Changing a minibinder against a PRC-barrel domain protein

The target was a PRC-barrel domain protein from Actinoplanes.

Target sequence: MTEKAEDLGEPVAYLVLKDGVPVYAPSGDRIGTVEHVLADEPEDVFHGLLIRTSDGHRFAAGDQVAGLYENGAILTEPGERLTRPSPDLPEGRHAGALKRAWDWLVQPR

Starting minibinder sequence: QPRPGETRRERRRRRLKRRAQRSLRAYLRFIRENEDNGGKANAVAIARRQAEALIRLLRELDQ

Computed backbone of the complex, before any changes:
């Protein structure tokens, strides 16, 4: 872990968060990078971040994102506590967003 | 809906403004409905930060 969550710039809305910015745990440790911002365009609801990490993808729901900045994102918990997107539909408050994360990942581009 | 004489960049800017306004209203509604719910204190704090960022974005889009 070579970078800390310092000098991330000004807070930004999810609508203008750049793809590829680094993602940090509350400790300042780097978790990975933002691969995709998950939002419901018709409702303009922020669902969360799809994060590319060294051991696969993880999903941070909107209430697991402590802040979004010009140059990065900070989560409320460490990366290993985050859920992995899966074809198996989980239950709970984040199930719909996790399904959307999985669907985005597997769609042809 | 496209407007006469509007460039592609201007259209994107207008759409972004509309999305930011809608999102801000949703966050403000969530905050209002949950600000006295201690079980949602973290979610409310996060929502307030996003609302502030959306207000700032809207100010920039009006320049």
């Amino acid at each position: 872990m070579t970078e800390k969550a310092e000098d991330l710039g000004e807070p930004v809305a999810y609508l203008v968060l750049k793809d590829g910015v680094p993602v940090y745990a509350p400790s300042g440790d780097r978790i990975g990078t933002v691969e995709h911002v998950l939002a419901d365009e018709p409702e303009d609801v922020f669902h969360g971040l799809l994060i590319r990490t060294s051991d696969g993808h993880r999903f941070a729901a909107g209430d697991q994102v402590a802040g979004l900045y010009e140059n990065g994102a900070i989560l409320t918990e460490p990366g290993e506590r985050l859920t992995r997107p899966s074809p198996d539909l989980p239950e709970g408050r984040h199930a719909g967003a996790l399904k959307r994360a999985w669907d985005w990942l597997v769609q042809p581009r | 809906q496209p407007r006469p004489g509007e460039t592609r960049r201007e259209r994107r800017r207008r759409r972004l403004k509309r999305r930011a306004q809608r999102s801000l209203r949703a966050y403000l509604r969530f905050i209002r409905e949950n600000e006295d719910n201690g079980g949602k204190a973290n979610a409310v704090a996060i929502a307030r930060r996003q609302a502030e960022a959306l207000i700032r974005l809207l100010r920039e889009l009006d320049q």

All structures and effects on binding described here were computed, and none was measured.

The first step was A26N, in the binder's first helix, where Ala26 had no steady contact with the target. With this change applied, predicted binding went up, and the variant became the incumbent, the design to beat. Asn26 hydrogen-bonded to the target's Glu43, including its backbone. The binder's Tyr27 gained contacts with target Val45 and the backbone of target Phe46, while its Ser23 let go of target Tyr14. An amide probably helped by reaching polar groups that a methyl could not use.

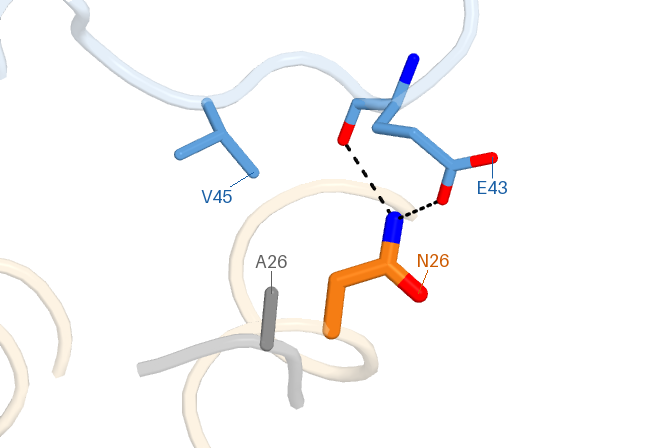
A26N beside target Glu43 and Val45, with the old side chain in gray, the new one in orange and target residues in blue. Dashes in these pictures mark polar contacts in a single prediction; a bond that most other predictions lack is treated as absent in the text.

Next came R19G, in the same helix. Arg19 lay against the target's Leu15 and Asp44 and formed a salt bridge with the latter. Were this change adopted, the target would be held far more weakly, according to the prediction, so the incumbent stayed. The variant could not be placed on the target with confidence. Glycine gave up both the charge and the packing surface, and may also have loosened the helix.

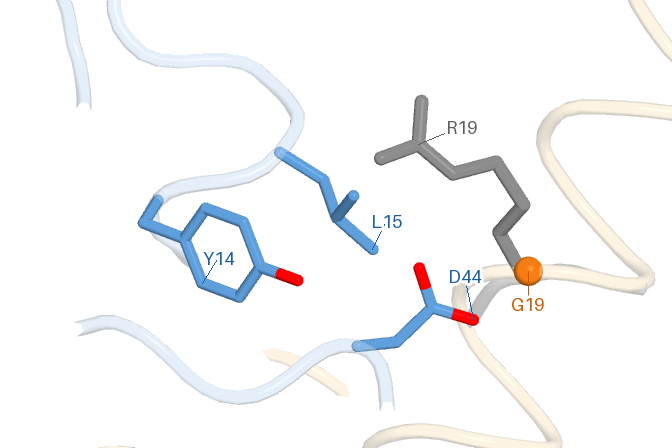
R19G laid onto the earlier design's pose, with target Tyr14, Leu15 and Asp44.

A53S altered the binder's second helix, where Ala53 rested on the target's Val12 and Ala13. In this variant the modelled hold on the target was weaker, and the change was dropped. Ser53 touched the same residues, but packing was lost between binder Gln50 and target Ala13, and between binder Tyr27 and target Val45. A hydroxyl was probably a poor match for this nonpolar patch.

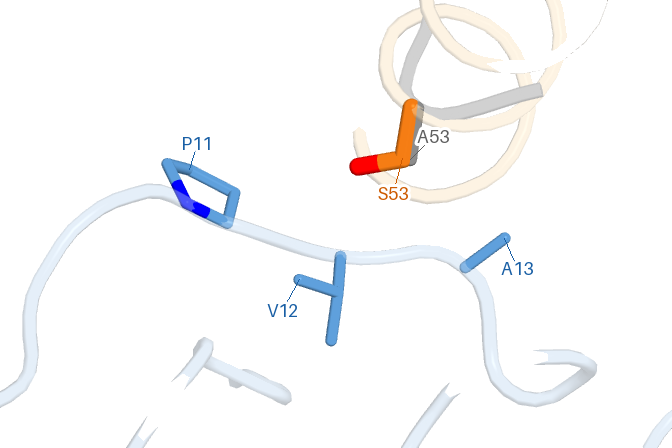
A53S with target Pro11, Val12 and Ala13.

One turn further along, L57H replaced a leucine that sat against the target's Val16. The prediction was a large decrease in binding, which left the incumbent in place. No reliable arrangement of the complex emerged. A flat, polar ring may have been unable to reproduce the fit of leucine against valine.

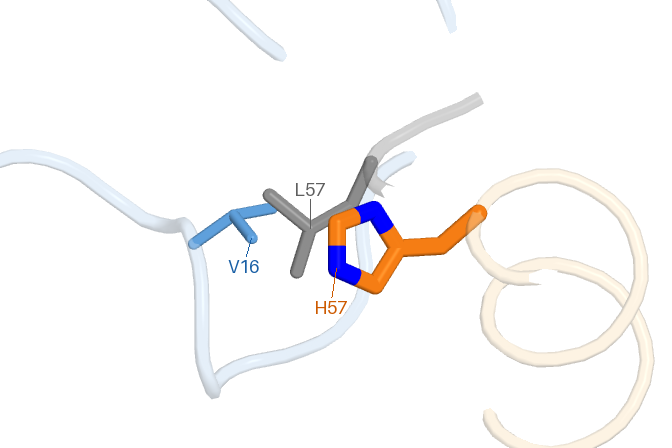
L57H with target Val16.

The following step was I46F, in the second helix, where Ile46 touched the target's Asp63. The computed outcome for engagement of the target was a large improvement, and the incumbent now carried A26N+I46F. The binder's new Phe46 packed against the target's Leu68 and the target's own Phe46. The ring apparently reached a hydrophobic patch that the shorter isoleucine had missed, where it could bury a broad surface beside another aromatic residue.

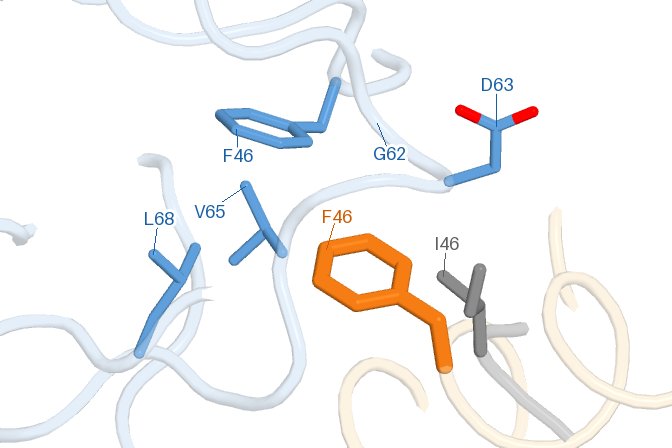
I46F with target Phe46, Gly62, Asp63, Val65 and Leu68.

S23D returned to the first helix. In the incumbent, Ser23 nestled against the target's Asp44 and hydrogen-bonded to its backbone. When the change was applied, predicted binding fell steeply, and serine was retained. The position of the variant on the target was uncertain. A likely cause was the arrival of a negative charge beside target Asp44 and near Glu43, where it would be repelled.

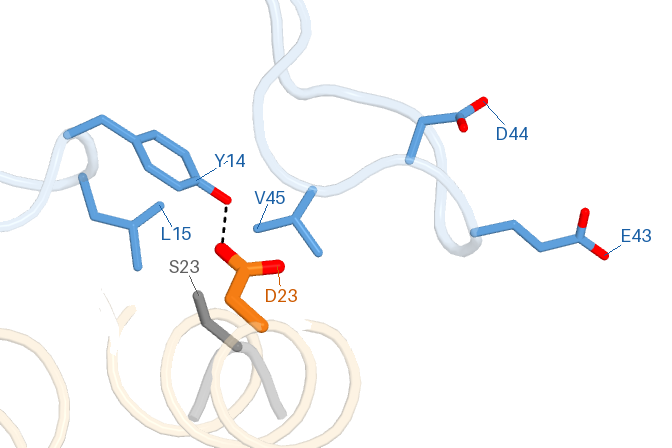
S23D with target Tyr14, Leu15, Glu43, Asp44 and Val45.

F46M exchanged the binder's ring that lay on target Phe46 and Leu68 for methionine. Had it been adopted, the target would have been held more weakly in the model, so phenylalanine stayed. Met46 reached the same partners. Touching them was evidently not enough, perhaps because a slim, flexible chain covered the patch less well than a rigid ring.

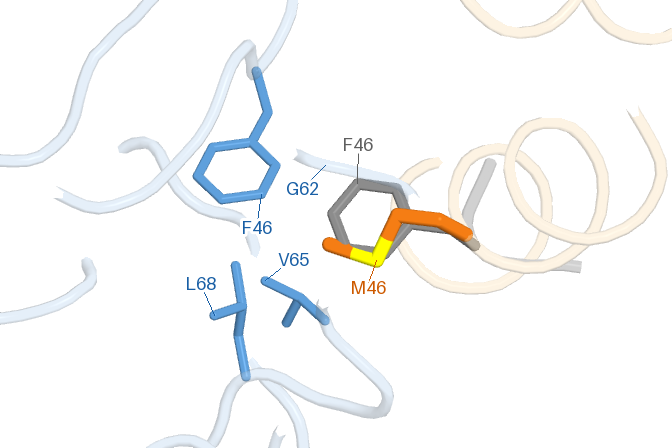
F46M with target Phe46, Gly62, Val65 and Leu68.

L54E changed a leucine of the second helix that contacted the target's Ala13. The variant's predicted hold was weaker, and it was set aside. Glu54 still lay against Ala13, although the binder's Tyr27 lost its contact with target Val45. Bringing a carboxylate up to a methyl group probably cost it favorable contact with water and offered little in return.

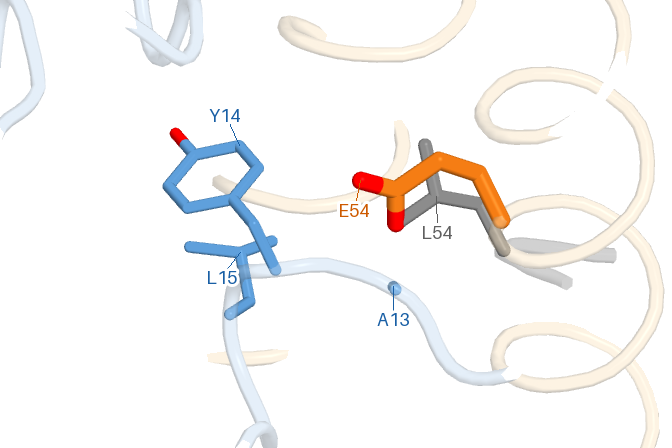
L54E with target Ala13, Tyr14 and Leu15.

F46L again replaced the binder's phenylalanine facing target Phe46 and Leu68. Computed binding decreased, and the incumbent stood. Leu46 kept the contact with target Phe46 but touched Gly62 in place of Leu68, and the binder's Arg19 gained a salt bridge to target Glu41. That gain did not compensate. Since isoleucine, methionine and leucine all trailed phenylalanine, the site seemed to reward the ring's size and shape beyond hydrophobicity alone.

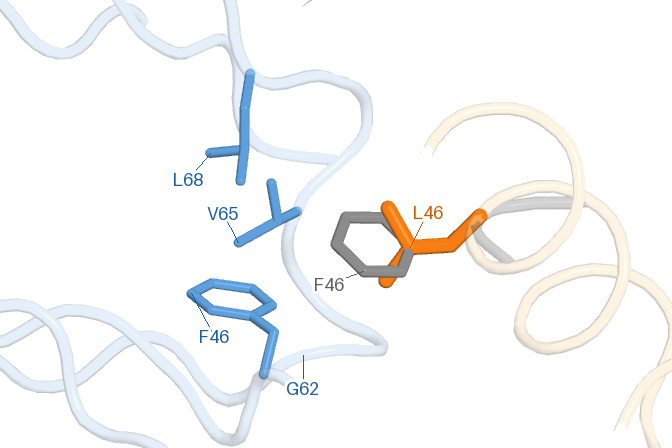
F46L with target Phe46, Gly62, Val65 and Leu68.

L57Y put tyrosine in place of the binder's leucine on target Val16. The modelled outcome was a large loss of engagement, and leucine remained. Tyr57 still met Val16, but the binder's Leu16, which had shared that partner, no longer did. Taken with the histidine result, this suggested that rings bearing polar groups fit poorly here, and that tyrosine may have crowded out its neighbor.

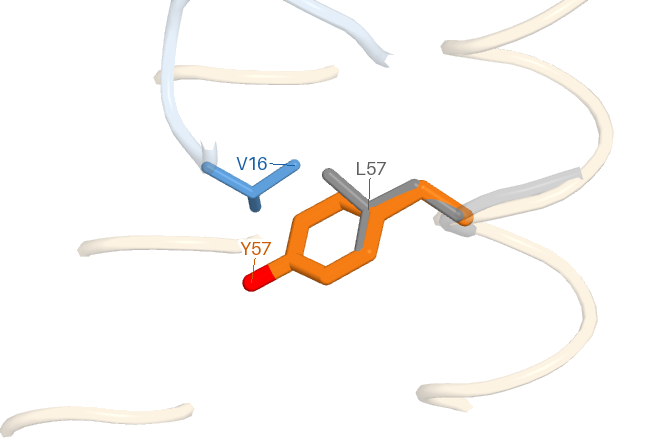
L57Y with target Val16.

R56A shortened an arginine in the second helix that hydrogen-bonded to the backbone of target Pro11. With alanine there, predicted binding stayed essentially flat, and the incumbent was kept. Ala56 made no lasting contact with the target. The lost bond was presumably worth little, as often happens when a flexible side chain can bond to water just as well.

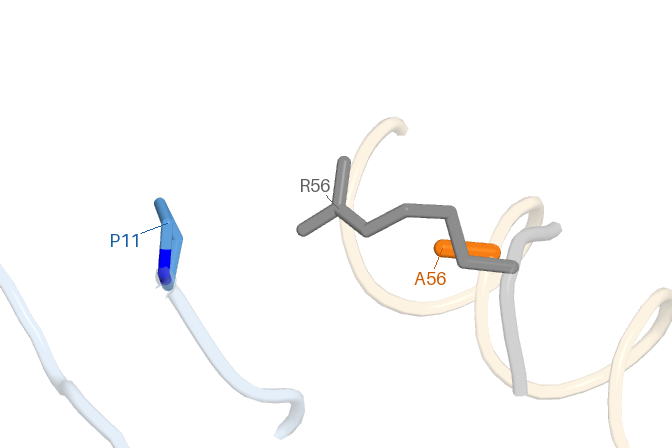
R56A with target Pro11.

R56K swapped the same arginine, with its bond to the target's Pro11 backbone, for another positively charged residue. If adopted, it was expected to hold the target about equally tightly, so it was not carried forward. Lys56 only grazed target Glu10. The similar showing of arginine, alanine and lysine implied that neither the bond nor the charge mattered much.

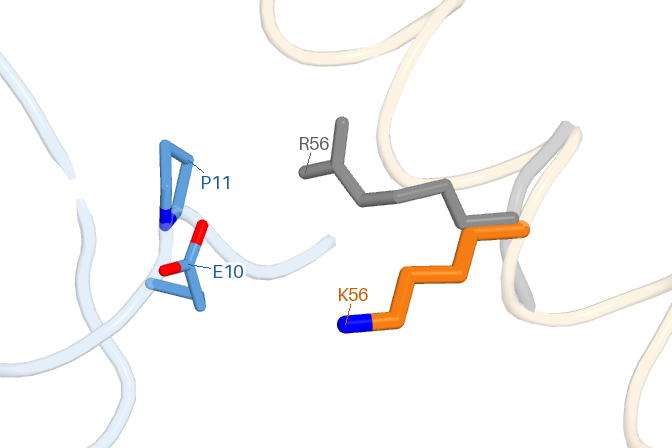
R56K with target Glu10 and Pro11.

Y27F removed the hydroxyl from a tyrosine in the first helix that packed against target Val45 and hydrogen-bonded to the backbone of target Phe46. In this variant the predicted hold was stronger, and the incumbent became A26N+I46F+Y27F. Phe27 lay against the target's Tyr14 and Phe46. The binder's Ser23 traded its packing on target Asp44 for packing and a hydrogen bond with Tyr14. Its Asn26 lost a bond to target Glu43 but kept the one to that residue's backbone and added another to the backbone of Asp44. Freed of its hydroxyl, the ring probably settled better among the target's aromatic residues, though the neighboring shifts may also have contributed.

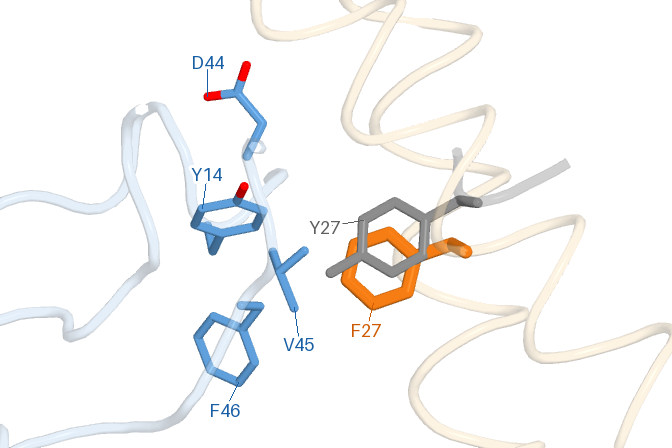
Y27F with target Tyr14, Asp44, Val45 and Phe46.

R15N changed an arginine in the first helix that had no persistent partner on the target. The calculation showed no real change in binding, and arginine was left in place. Asn15 found no partner either, consistent with a position outside the working interface.

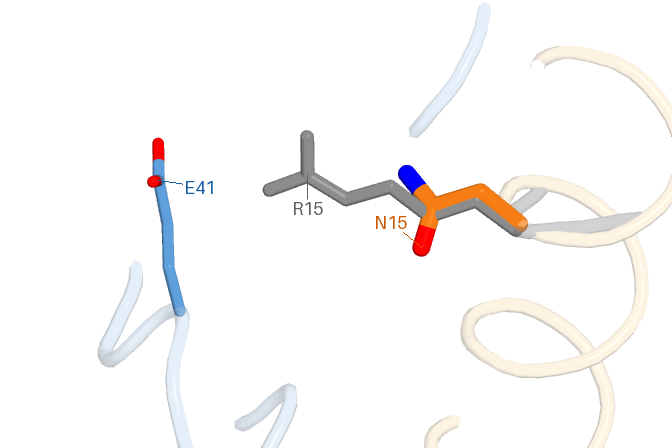
R15N with target Glu41.

A53I enlarged the binder's alanine resting on target Val12 and Ala13. The predicted outcome for engagement was about even, so the incumbent stayed. Ile53 also reached target Pro11, and the binder's Arg49 gained a hydrogen bond to the backbone of target Val65, but binder Leu57 lost touch with target Val16. These gains and losses may have cancelled. Alongside the serine result, this suggested that nonpolar character mattered more than size at position 53.

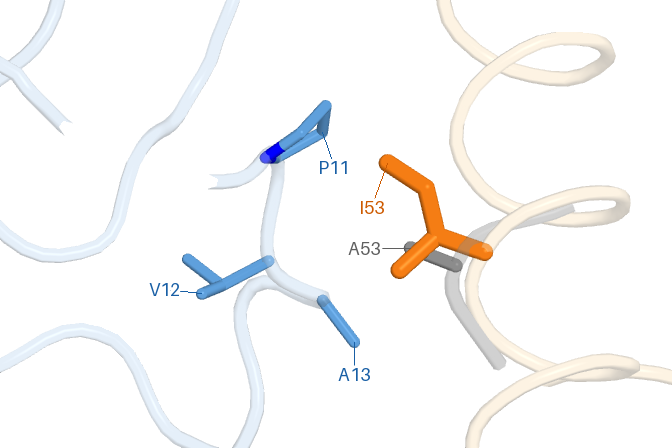
A53I with target Pro11, Val12 and Ala13.

R19F replaced the binder's arginine that packed on target Leu15 and Asp44 and paired its charge with Asp44. With this change, predicted binding dropped sharply, and it was rejected. The modelling gave no trustworthy placement for the variant. Both glycine and a bulky hydrophobic ring had now failed here, which pointed to a need for arginine's long, positively charged side chain beside Asp44.

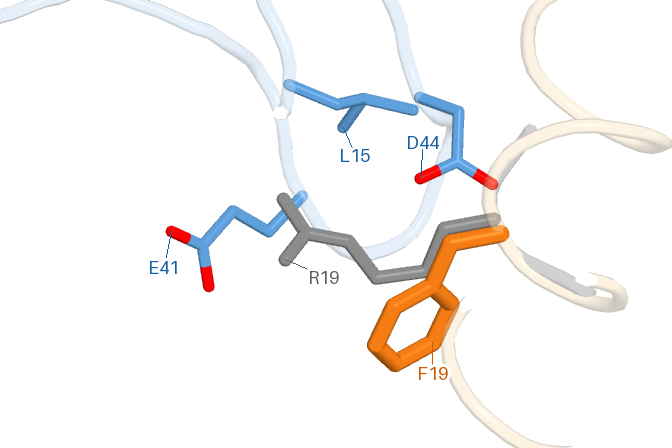
R19F with target Leu15, Glu41 and Asp44.

The best design overall was A26N+I46F+Y27F. It was predicted to bind far better than the starting design, and its interface was modelled with confidence.

Final minibinder sequence: QPRPGETRRERRRRRLKRRAQRSLRNFLRFIRENEDNGGKANAVAFARRQAEALIRLLRELDQ

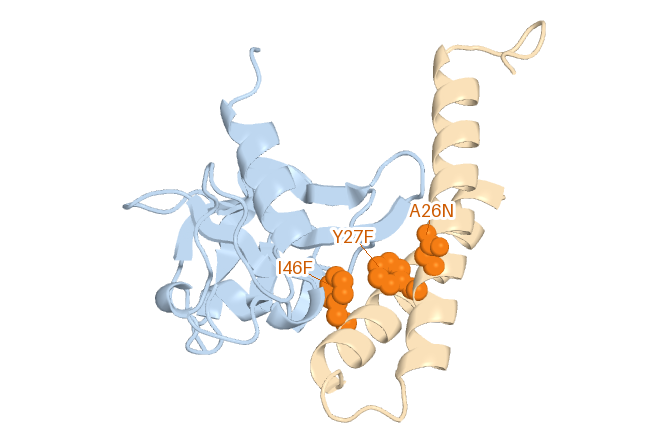
The final complex, with the target in pale blue, the binder in pale orange and the side chains that differ from the start as orange spheres.

For this target, the predictions favor phenylalanine at binder positions 46 and 27. The ring at 46 gave the largest gain and ended up against the target's Phe46, Gly62, Val65 and Leu68, while the ring at 27 met the target's Tyr14 and Phe46. Facing the acidic target residues Glu43 and Asp44, they favor arginine at binder position 19 for its salt bridge, asparagine at 26 for backbone hydrogen bonds, and a small, neutral serine at 23. Along target Val12, Ala13 and Val16, they favor nonpolar side chains, with alanine or isoleucine at binder position 53 and leucine at 54 and 57.

Binder positions 15 and 56 tolerated the changes tried. Binder Leu16, Arg22, Asn42, Ala43, Arg49 and Gln50 also touched the target but were never varied, so their importance remains untested. The predictions argue against giving up the binder's Arg19, placing a negative charge at its positions 23 or 54, putting a hydroxyl at 53 or a histidine or tyrosine at 57, and trading the ring at 46 for an aliphatic chain.